# Side-chain substitutions in a minibinder against an Hpt domain

The target was an Hpt domain-containing protein from Victivallis, possibly a single domain of it.

Target sequence: MKEMIVAYIRDNMGLDEEFAGELIDDYRSTITEYIGKAHAAIEASDAAEMRRIGHTIKGFSANIGAEPVRVLGLKLQEAGEAGDVAAGSGLVEEIEGAISAL

Starting minibinder sequence: DEERLERRLRKLIDYLEDIYEQLRRIIDSGNEEDFDQFEFLAYFADAFIEQFERLAKRLDKFDKEEAKEFKKQLKKLEKALEKAEKEFEKLLD

In silico complex, binder last:
Amino acid sequence: MKEMIVAYIRDNMGLDEEFAGELIDDYRSTITEYIGKAHAAIEASDAAEMRRIGHTIKGFSANIGAEPVRVLGLKLQEAGEAGDVAAGSGLVEEIEGAISAL
Amino acid sequence: DEERLERRLRKLIDYLEDIYEQLRRIIDSGNEEDFDQFEFLAYFADAFIEQFERLAKRLDKFDKEEAKEFKKQLKKLEKALEKAEKEFEKLLD
Repeated sequence: MKEMIVAYIRDNMGLDEEFAGELIDDYRSTITEYIGKAHAAIEASDAAEMRRIGHTIKGFSANIGAEPVRVLGLKLQEAGEAGDVAAGSGLVEEIEGAISAL
Repeated sequence: DEERLERRLRKLIDYLEDIYEQLRRIIDSGNEEDFDQFEFLAYFADAFIEQFERLAKRLDKFDKEEAKEFKKQLKKLEKALEKAEKEFEKLLD
């Protein structure tokens, strides 16, 4: 995933790979924060909040070209729309795994 | 080289304009669901402005008049972004 994001930043934003590393670090930190919020929402059985967090993770990921996480964020949003809080835990674990490789 | 610097500066302008349009849509919609996205985009814009200033300084070495033109374009975008951030702060009140 990291190489995909670097290529997206280089090709679409015209930035150096060194600078891309700074953006990736900030992205990783931001998604980690939302993983924590997602865990809290799931623990509280708050499907509406889980939906909002999924929407936010999807948006952040689209802007940096992190397509695998964008898809997972969309799935988390859809699970929240369906009221399926139970599905959220597995999705959040997948998101955590994906960004840990960054 | 000078041509590569010019390409990078143009891409940064295009991306900063796209960020501004996204910020504008969030403000105009007033959708609180997108407010965290606003703060993230504003943060990225600041980082891109710093990189733009570095590249424009390097271009100044080769073509001072063109570097001045790029810096003028950046100032215009900075003012637009600053105005958008001020409008966003009012939505938070």

Nothing here was measured experimentally; all structures and effects on binding are computational predictions.

## The binder's two helices

Trial 1 made Q37T in helix 2, and predicted binding stayed about the same. The starting design could not be placed reliably on the target, and the new Thr37 only grazed the target's Thr56 and Phe60. The starting design remained the current lead.

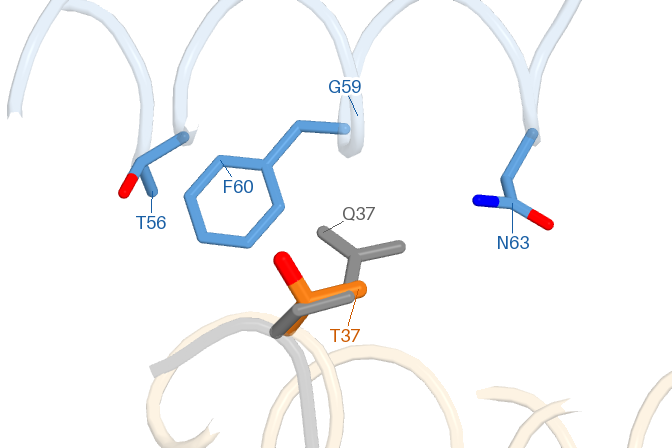
Q37T, with the old side chain in gray, the new one in orange, and target residues Thr56, Gly59, Phe60 and Asn63 in blue. Throughout, dashed lines are the polar contacts of just the one model drawn; the discussion ignores those that don't recur across predictions.

Trial 2 combined E33D/L41N/F48Y, which also left predicted binding essentially unchanged. These helix 2 substitutions shortened an acid, made a hydrophobic position polar and added a hydroxyl to a ring. The binding mode remained uncertain, leaving no contacts to interpret, and none was kept.

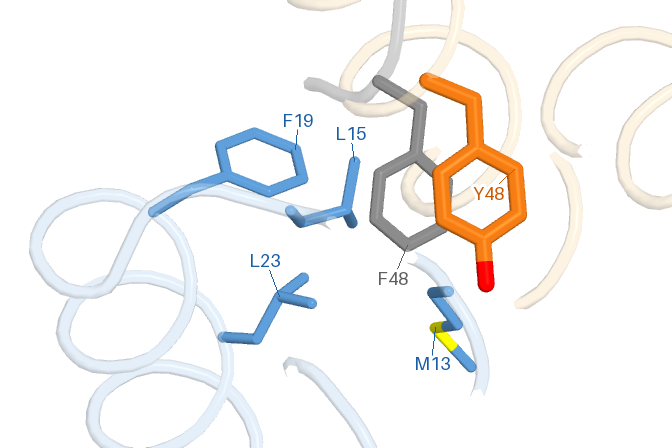
F48Y beside target residues Met13, Leu15, Phe19 and Leu23.

In trial 3, L12E/A47Y/F48R was expected to hurt binding. It put a charge in place of a hydrophobic residue on each helix and enlarged binder position 47. Neither design had a dependable placement, so contacts could not explain the decline. The set was dropped.

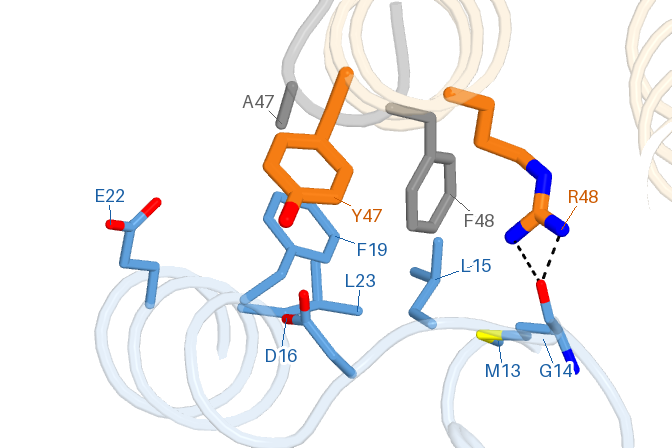
F48R and A47Y near target residues Met13, Leu15, Phe19, Glu22 and Leu23.

Trial 4 introduced Y15N in helix 1, and the design was predicted to bind far more tightly. The binder now had a defined position, with its Asn15 hydrogen bonding to the backbone of the target's Asn12 and Met13, where a helix gave way to a loop. A short amide suits exposed backbone groups, and it probably allowed a closer approach than the bulky tyrosine had. This design became the current lead.

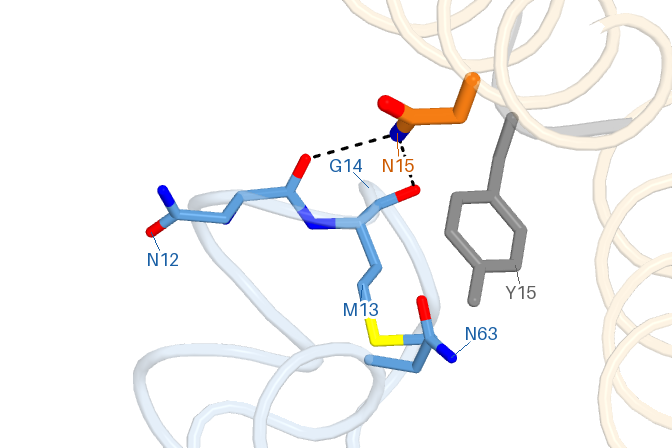
Y15N with target residues Asn12, Met13, Gly14 and Asn63.

## The surface around the target's Leu15 and Phe19

Trial 5, K11L/A47I/R54K, was expected to help binding. On binder helix 2, Ala47 had touched only the target's Phe19, whereas Ile47 also reached Leu15, Glu22 and Leu23. Binder position 54 traded a salt bridge with the target's Glu18 for contact with Phe19. On helix 1, Lys11 had lain against the target's Asp11 and bonded to its backbone, while Leu11 rested on Gly14.

Better filling of a largely hydrophobic patch by isoleucine was a plausible reason for the gain, though no substitution was tested alone. All three entered the current lead, even though the binder's Asn15 lost its hydrogen bond to the target's Met13.

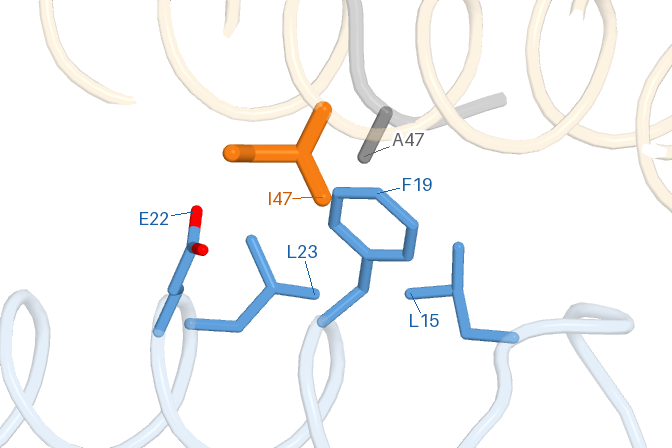
A47I among target residues Leu15, Phe19, Glu22 and Leu23.

With L12H/E50L/Q51V, the design in trial 6 was predicted to bind far more weakly. In the current lead, Gln51 lay against the target's Leu15, Asp16 and Phe19 and hydrogen bonded to the Asp16 backbone. The binder's Glu50 also touched that Phe19, and its Leu12 skimmed target residues 13 to 15. Valine cannot make glutamine's side-chain hydrogen bond, which may have mattered, but the variant had no reliable placement to inspect. It was discarded.

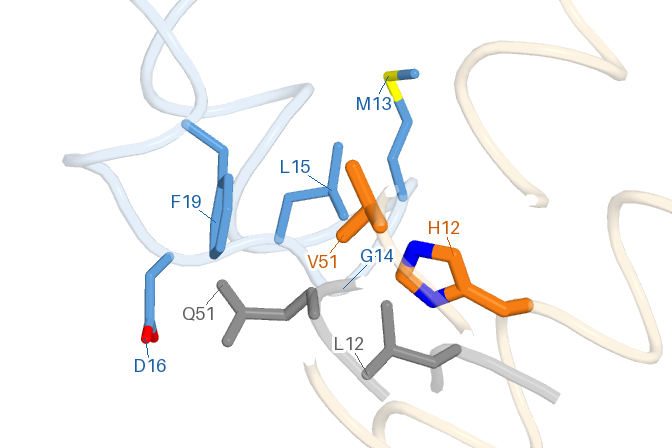
Q51V and L12H near target residues Met13, Gly14, Leu15, Asp16 and Phe19.

Trial 7 tested L12S/I47F/Q51R, which was expected to hurt binding severely. The binder again lost its defined position, and the set was rejected. Phenylalanine may have been too large for the space that Ile47 filled, or arginine a poor substitute for Gln51 against the target's loop. Serine also removed hydrophobic bulk from helix 1, and these possibilities could not be separated.

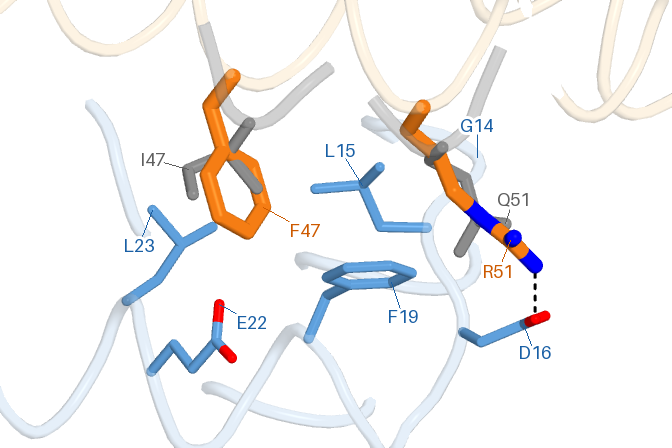
I47F and Q51R with target residues Leu15, Asp16, Phe19, Glu22 and Leu23.

## The target's His55 and its Gly14 loop

In trial 8, D34T gave a design predicted to bind much more weakly. Asp34, on binder helix 2, had hydrogen bonded to the target's His55, while Thr34 found no lasting partner. The binder's Glu33 also came away from that histidine, and its Gln37 from the target's Gly59. The carboxylate therefore seemed to hold this stretch of helix in place, and Asp34 was retained.

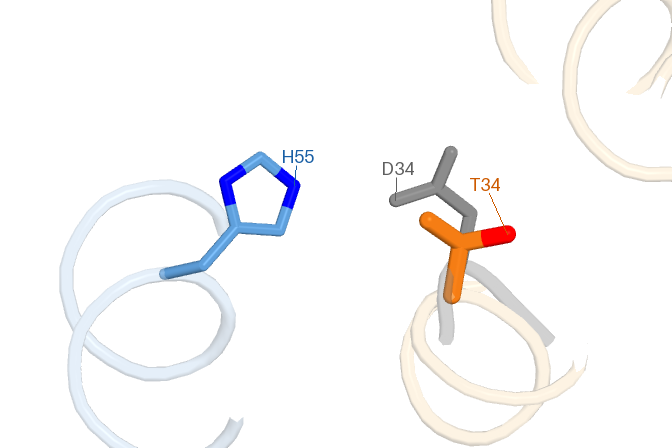
D34T opposite the target's His55.

Trial 9 placed R8F in helix 1, a substitution expected to hurt binding greatly. Arg8 had hydrogen bonded to the backbone of the target's Gly14, which Phe8 merely brushed. The binder's Gln51 also shifted its backbone hydrogen bond from the target's Asp16 to Gly14. The loop apparently favored a long hydrogen bond donor here, a role a phenyl ring cannot fill, and Arg8 stayed.

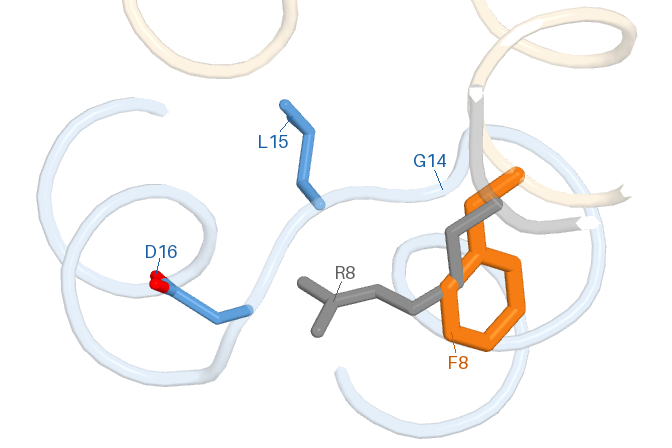
R8F beside target residues Gly14, Leu15 and Asp16.

Trial 10 made L11F/E50D, and the result was predicted to bind far more weakly. Phe11 spread over the target's Asp11, Asn12, Met13 and Gly14, where Leu11 had met only Gly14, and Asp50 kept contact with the target's Phe19. Farther away, the binder's Gln22 lost a hydrogen bond to the target's Asn63, and its Phe40 left the target's Thr30. The larger ring may have nudged the binder out of position, although the shorter acid could also have contributed. Despite the broader local contact, the pair was not kept.

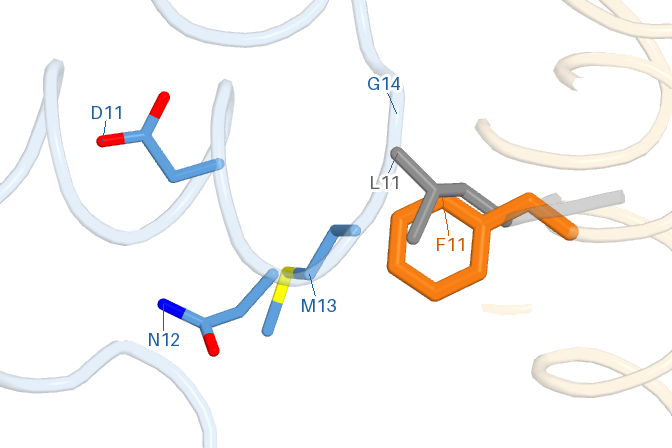
L11F against target residues Asp11, Asn12, Met13 and Gly14.

## The aromatic patch at the target's Tyr34 and Phe60

In trial 11, L11V/D36E/F40R was expected to make little difference to binding. The binder's Phe40 had sat against the target's Tyr27, Thr30 and Phe60; Arg40 kept the Phe60 contact and formed a salt bridge with Asp26. Binder Glu36 preserved the hydrogen bond that Asp36 made to the target's Tyr34, but not the packing, and Val11 only skimmed target residues 11 to 14. Gains and losses may have cancelled, and the current lead stood.

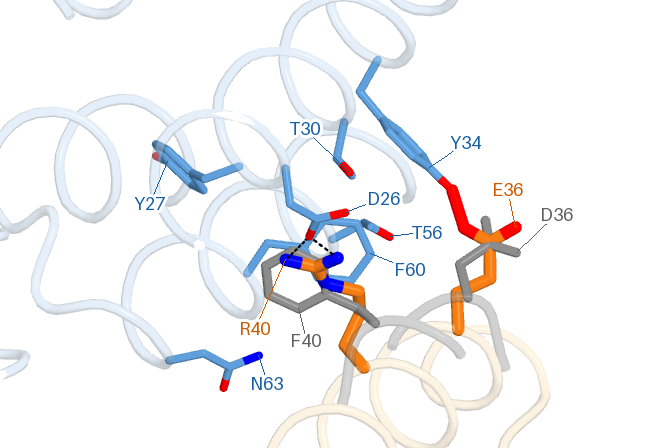
F40R and D36E with target residues Asp26, Tyr27, Thr30, Tyr34 and Phe60.

Trial 12 took D36E alone, and the design was predicted to bind more weakly. Glu36 again hydrogen bonded to the target's Tyr34 without lying against it. Contacts from the binder's Glu33 to the target's Arg52, and from its Phe40 to the target's Thr30, also disappeared. The extra methylene probably spoiled a close fit, which suggested that L11V, F40R or both had offset this cost in the previous trial. Asp36 was retained.

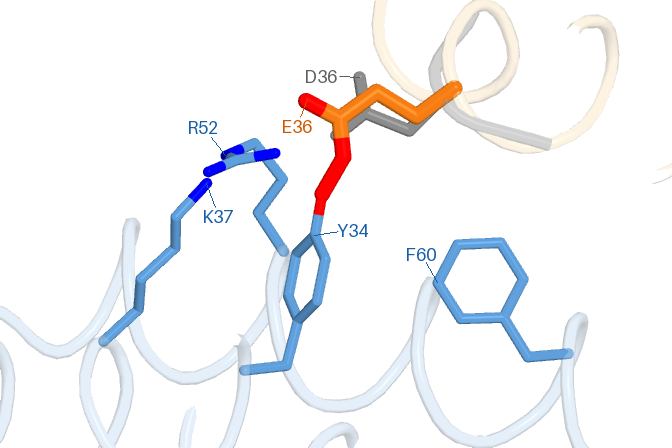
D36E near target residues Tyr34, Lys37, Arg52 and Phe60.

## The target's Glu22 and its hydrophobic neighbors

Trial 13 reversed a charge on helix 2 with E50R, which was expected to help binding. Glu50 had touched the target's Phe19 while sitting close to the like charge of its Glu22. Arg50 kept the aromatic contact and formed a salt bridge with that glutamate. Nearby, the binder's Lys54 moved from the target's Phe19 to pair with Asp16. Turning repulsion into attraction was the likeliest explanation, and Arg50 joined the current lead.

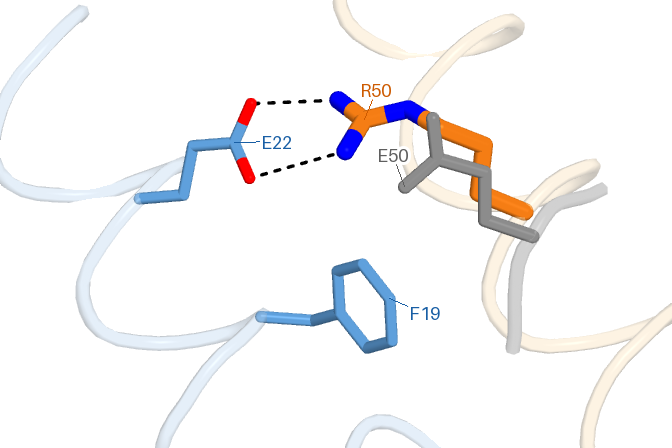
E50R beside target residues Phe19 and Glu22.

The design in trial 14 carried F44I/F48Y and was predicted to bind more tightly. On helix 2, Phe44 had contacted the target's Leu23 and Asn63, while Ile44 kept only Asn63. Tyr48 met the target's Met13 and Leu15 just as Phe48 had.

The new contacts arose elsewhere: the binder's Asn15 regained its hydrogen bond to the target's Met13 backbone, and its Phe40 reached the target's Asn63 and Ile64, although helix 1 lost some packing. The helices may have settled more comfortably on the target, but neither substitution could be credited alone. Both were carried forward.

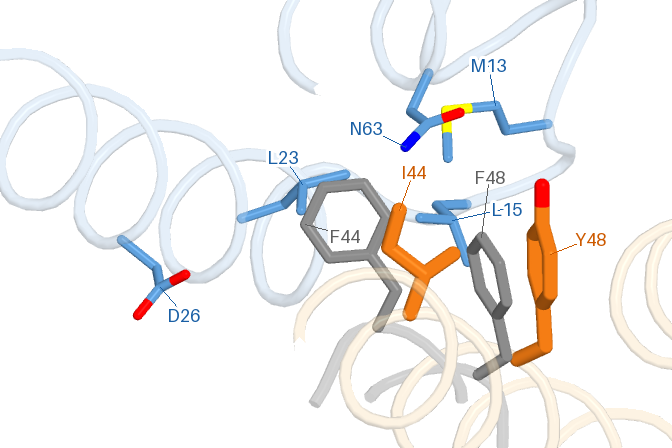
F44I and F48Y with target residues Met13, Leu15, Leu23, Asp26 and Asn63.

## Around the target's Met13 and Arg51

Trial 15 made N15F, which was expected to hurt binding badly. Phe15 lay against the target's Asn12 and Met13, but could not make the backbone hydrogen bonds that Asn15 had made to them. Both tyrosine and phenylalanine had now fared much worse than asparagine at this position, suggesting that the site favored a compact polar group over a ring. Asn15 stayed.

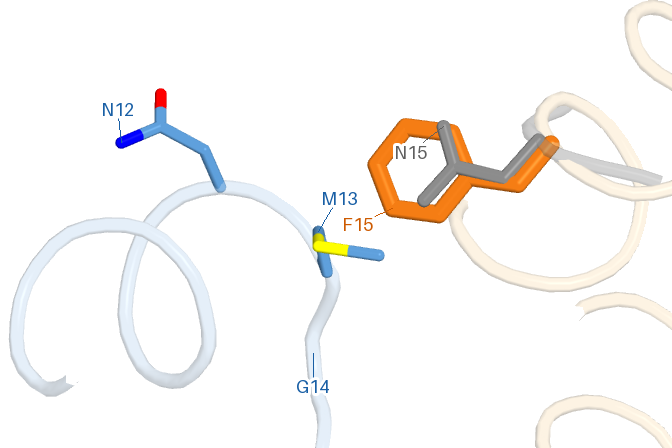
N15F next to target residues Asn12, Met13 and Gly14.

In trial 16, E33Y/R50N produced a design predicted to bind more weakly. The binder's Glu33 had formed a salt bridge with the target's Arg51 and touched His55, whereas Tyr33 simply rested on Arg52 and His55. Binder Asn50 kept contact with the target's Phe19 but lost the salt bridge to Glu22. Removing complementary charges probably caused the decline, in unknown shares, and the pair was dropped.

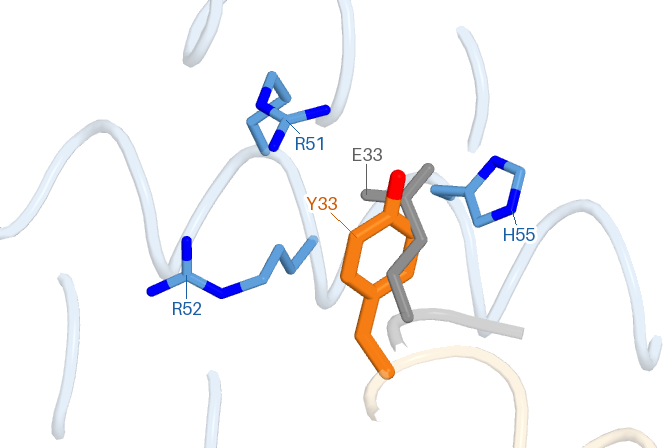
E33Y facing target residues Arg51, Arg52 and His55.

Trial 17 tested L12F in helix 1, and it was expected to hurt binding sharply. Leu12 had only grazed target residues 13 to 15, while Phe12 pressed against Gly14 and Leu15. At the same time, the binder's Asn15 lost its hydrogen bonds to the backbone of the target's Asn12 and Met13. The ring seemed to gain packing at the expense of its neighbor's more valuable polar contacts, and it was rejected.

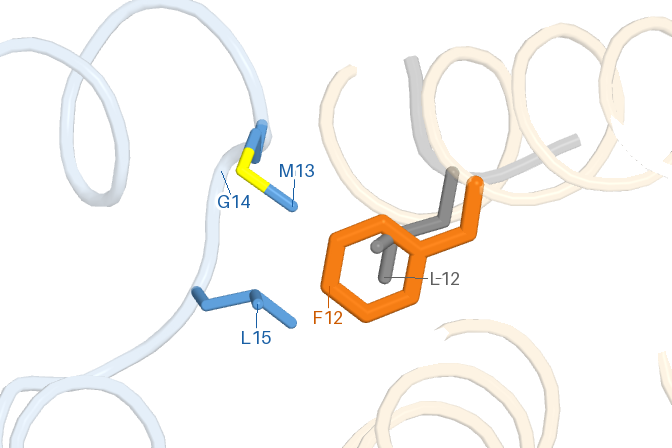
L12F beside target residues Met13, Gly14 and Leu15.

## The interface as a whole

The best design came from trial 14 and carried K11L/Y15N/F44I/A47I/F48Y/E50R/R54K. It was predicted to bind far more tightly than the starting design, with a confidently modelled interface.

Final sequence: DEERLERRLRLLIDNLEDIYEQLRRIIDSGNEEDFDQFEFLAYIADIYIRQFEKLAKRLDKFDKEEAKEFKKQLKKLEKALEKAEKEFEKLLD

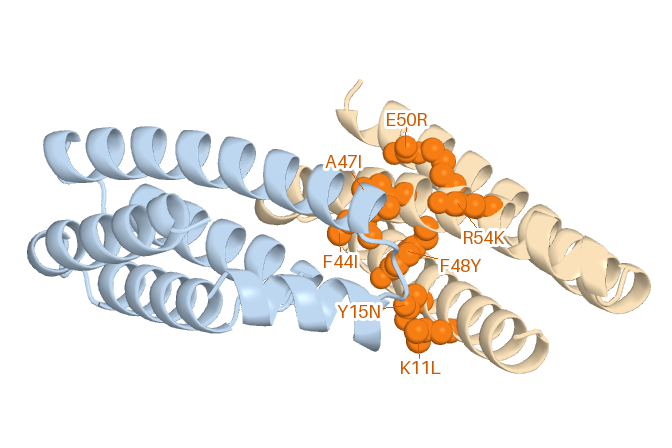
The whole final complex, with the target in pale blue, the binder in pale orange and the side chains that differ from the start as orange spheres.

Around the target's Gly14 loop, the predictions favored side chains that could hydrogen bond to backbone: a compact asparagine at binder position 15 and a long arginine at position 8. The binder's Gln51 played a similar part, though it was only replaced in combinations. Hydrophobic and aromatic residues covered the middle of the site, with binder Ile47 on the target's Leu15, Phe19 and Leu23, and binder Phe40 on its Tyr27, Phe60, Asn63 and Ile64. The binder's Tyr43, Ile44 and Tyr48 completed this surface, though no member's contribution was isolated.

The predictions also favored positive charge at binder position 50, opposite the target's Glu22, and aspartates at 34 and 36, facing the target's His55 and Tyr34. The binder's Glu33 and Lys54 added salt bridges to the target's Arg51 and Asp16. The changes to avoid were aromatic rings at binder positions 8, 12 and 15, and possibly 11, along with a longer acid at 36, threonine at 34 and negative charge at 50. Near the loop especially, preserving backbone hydrogen bonds appeared to matter more for predicted binding than adding contact.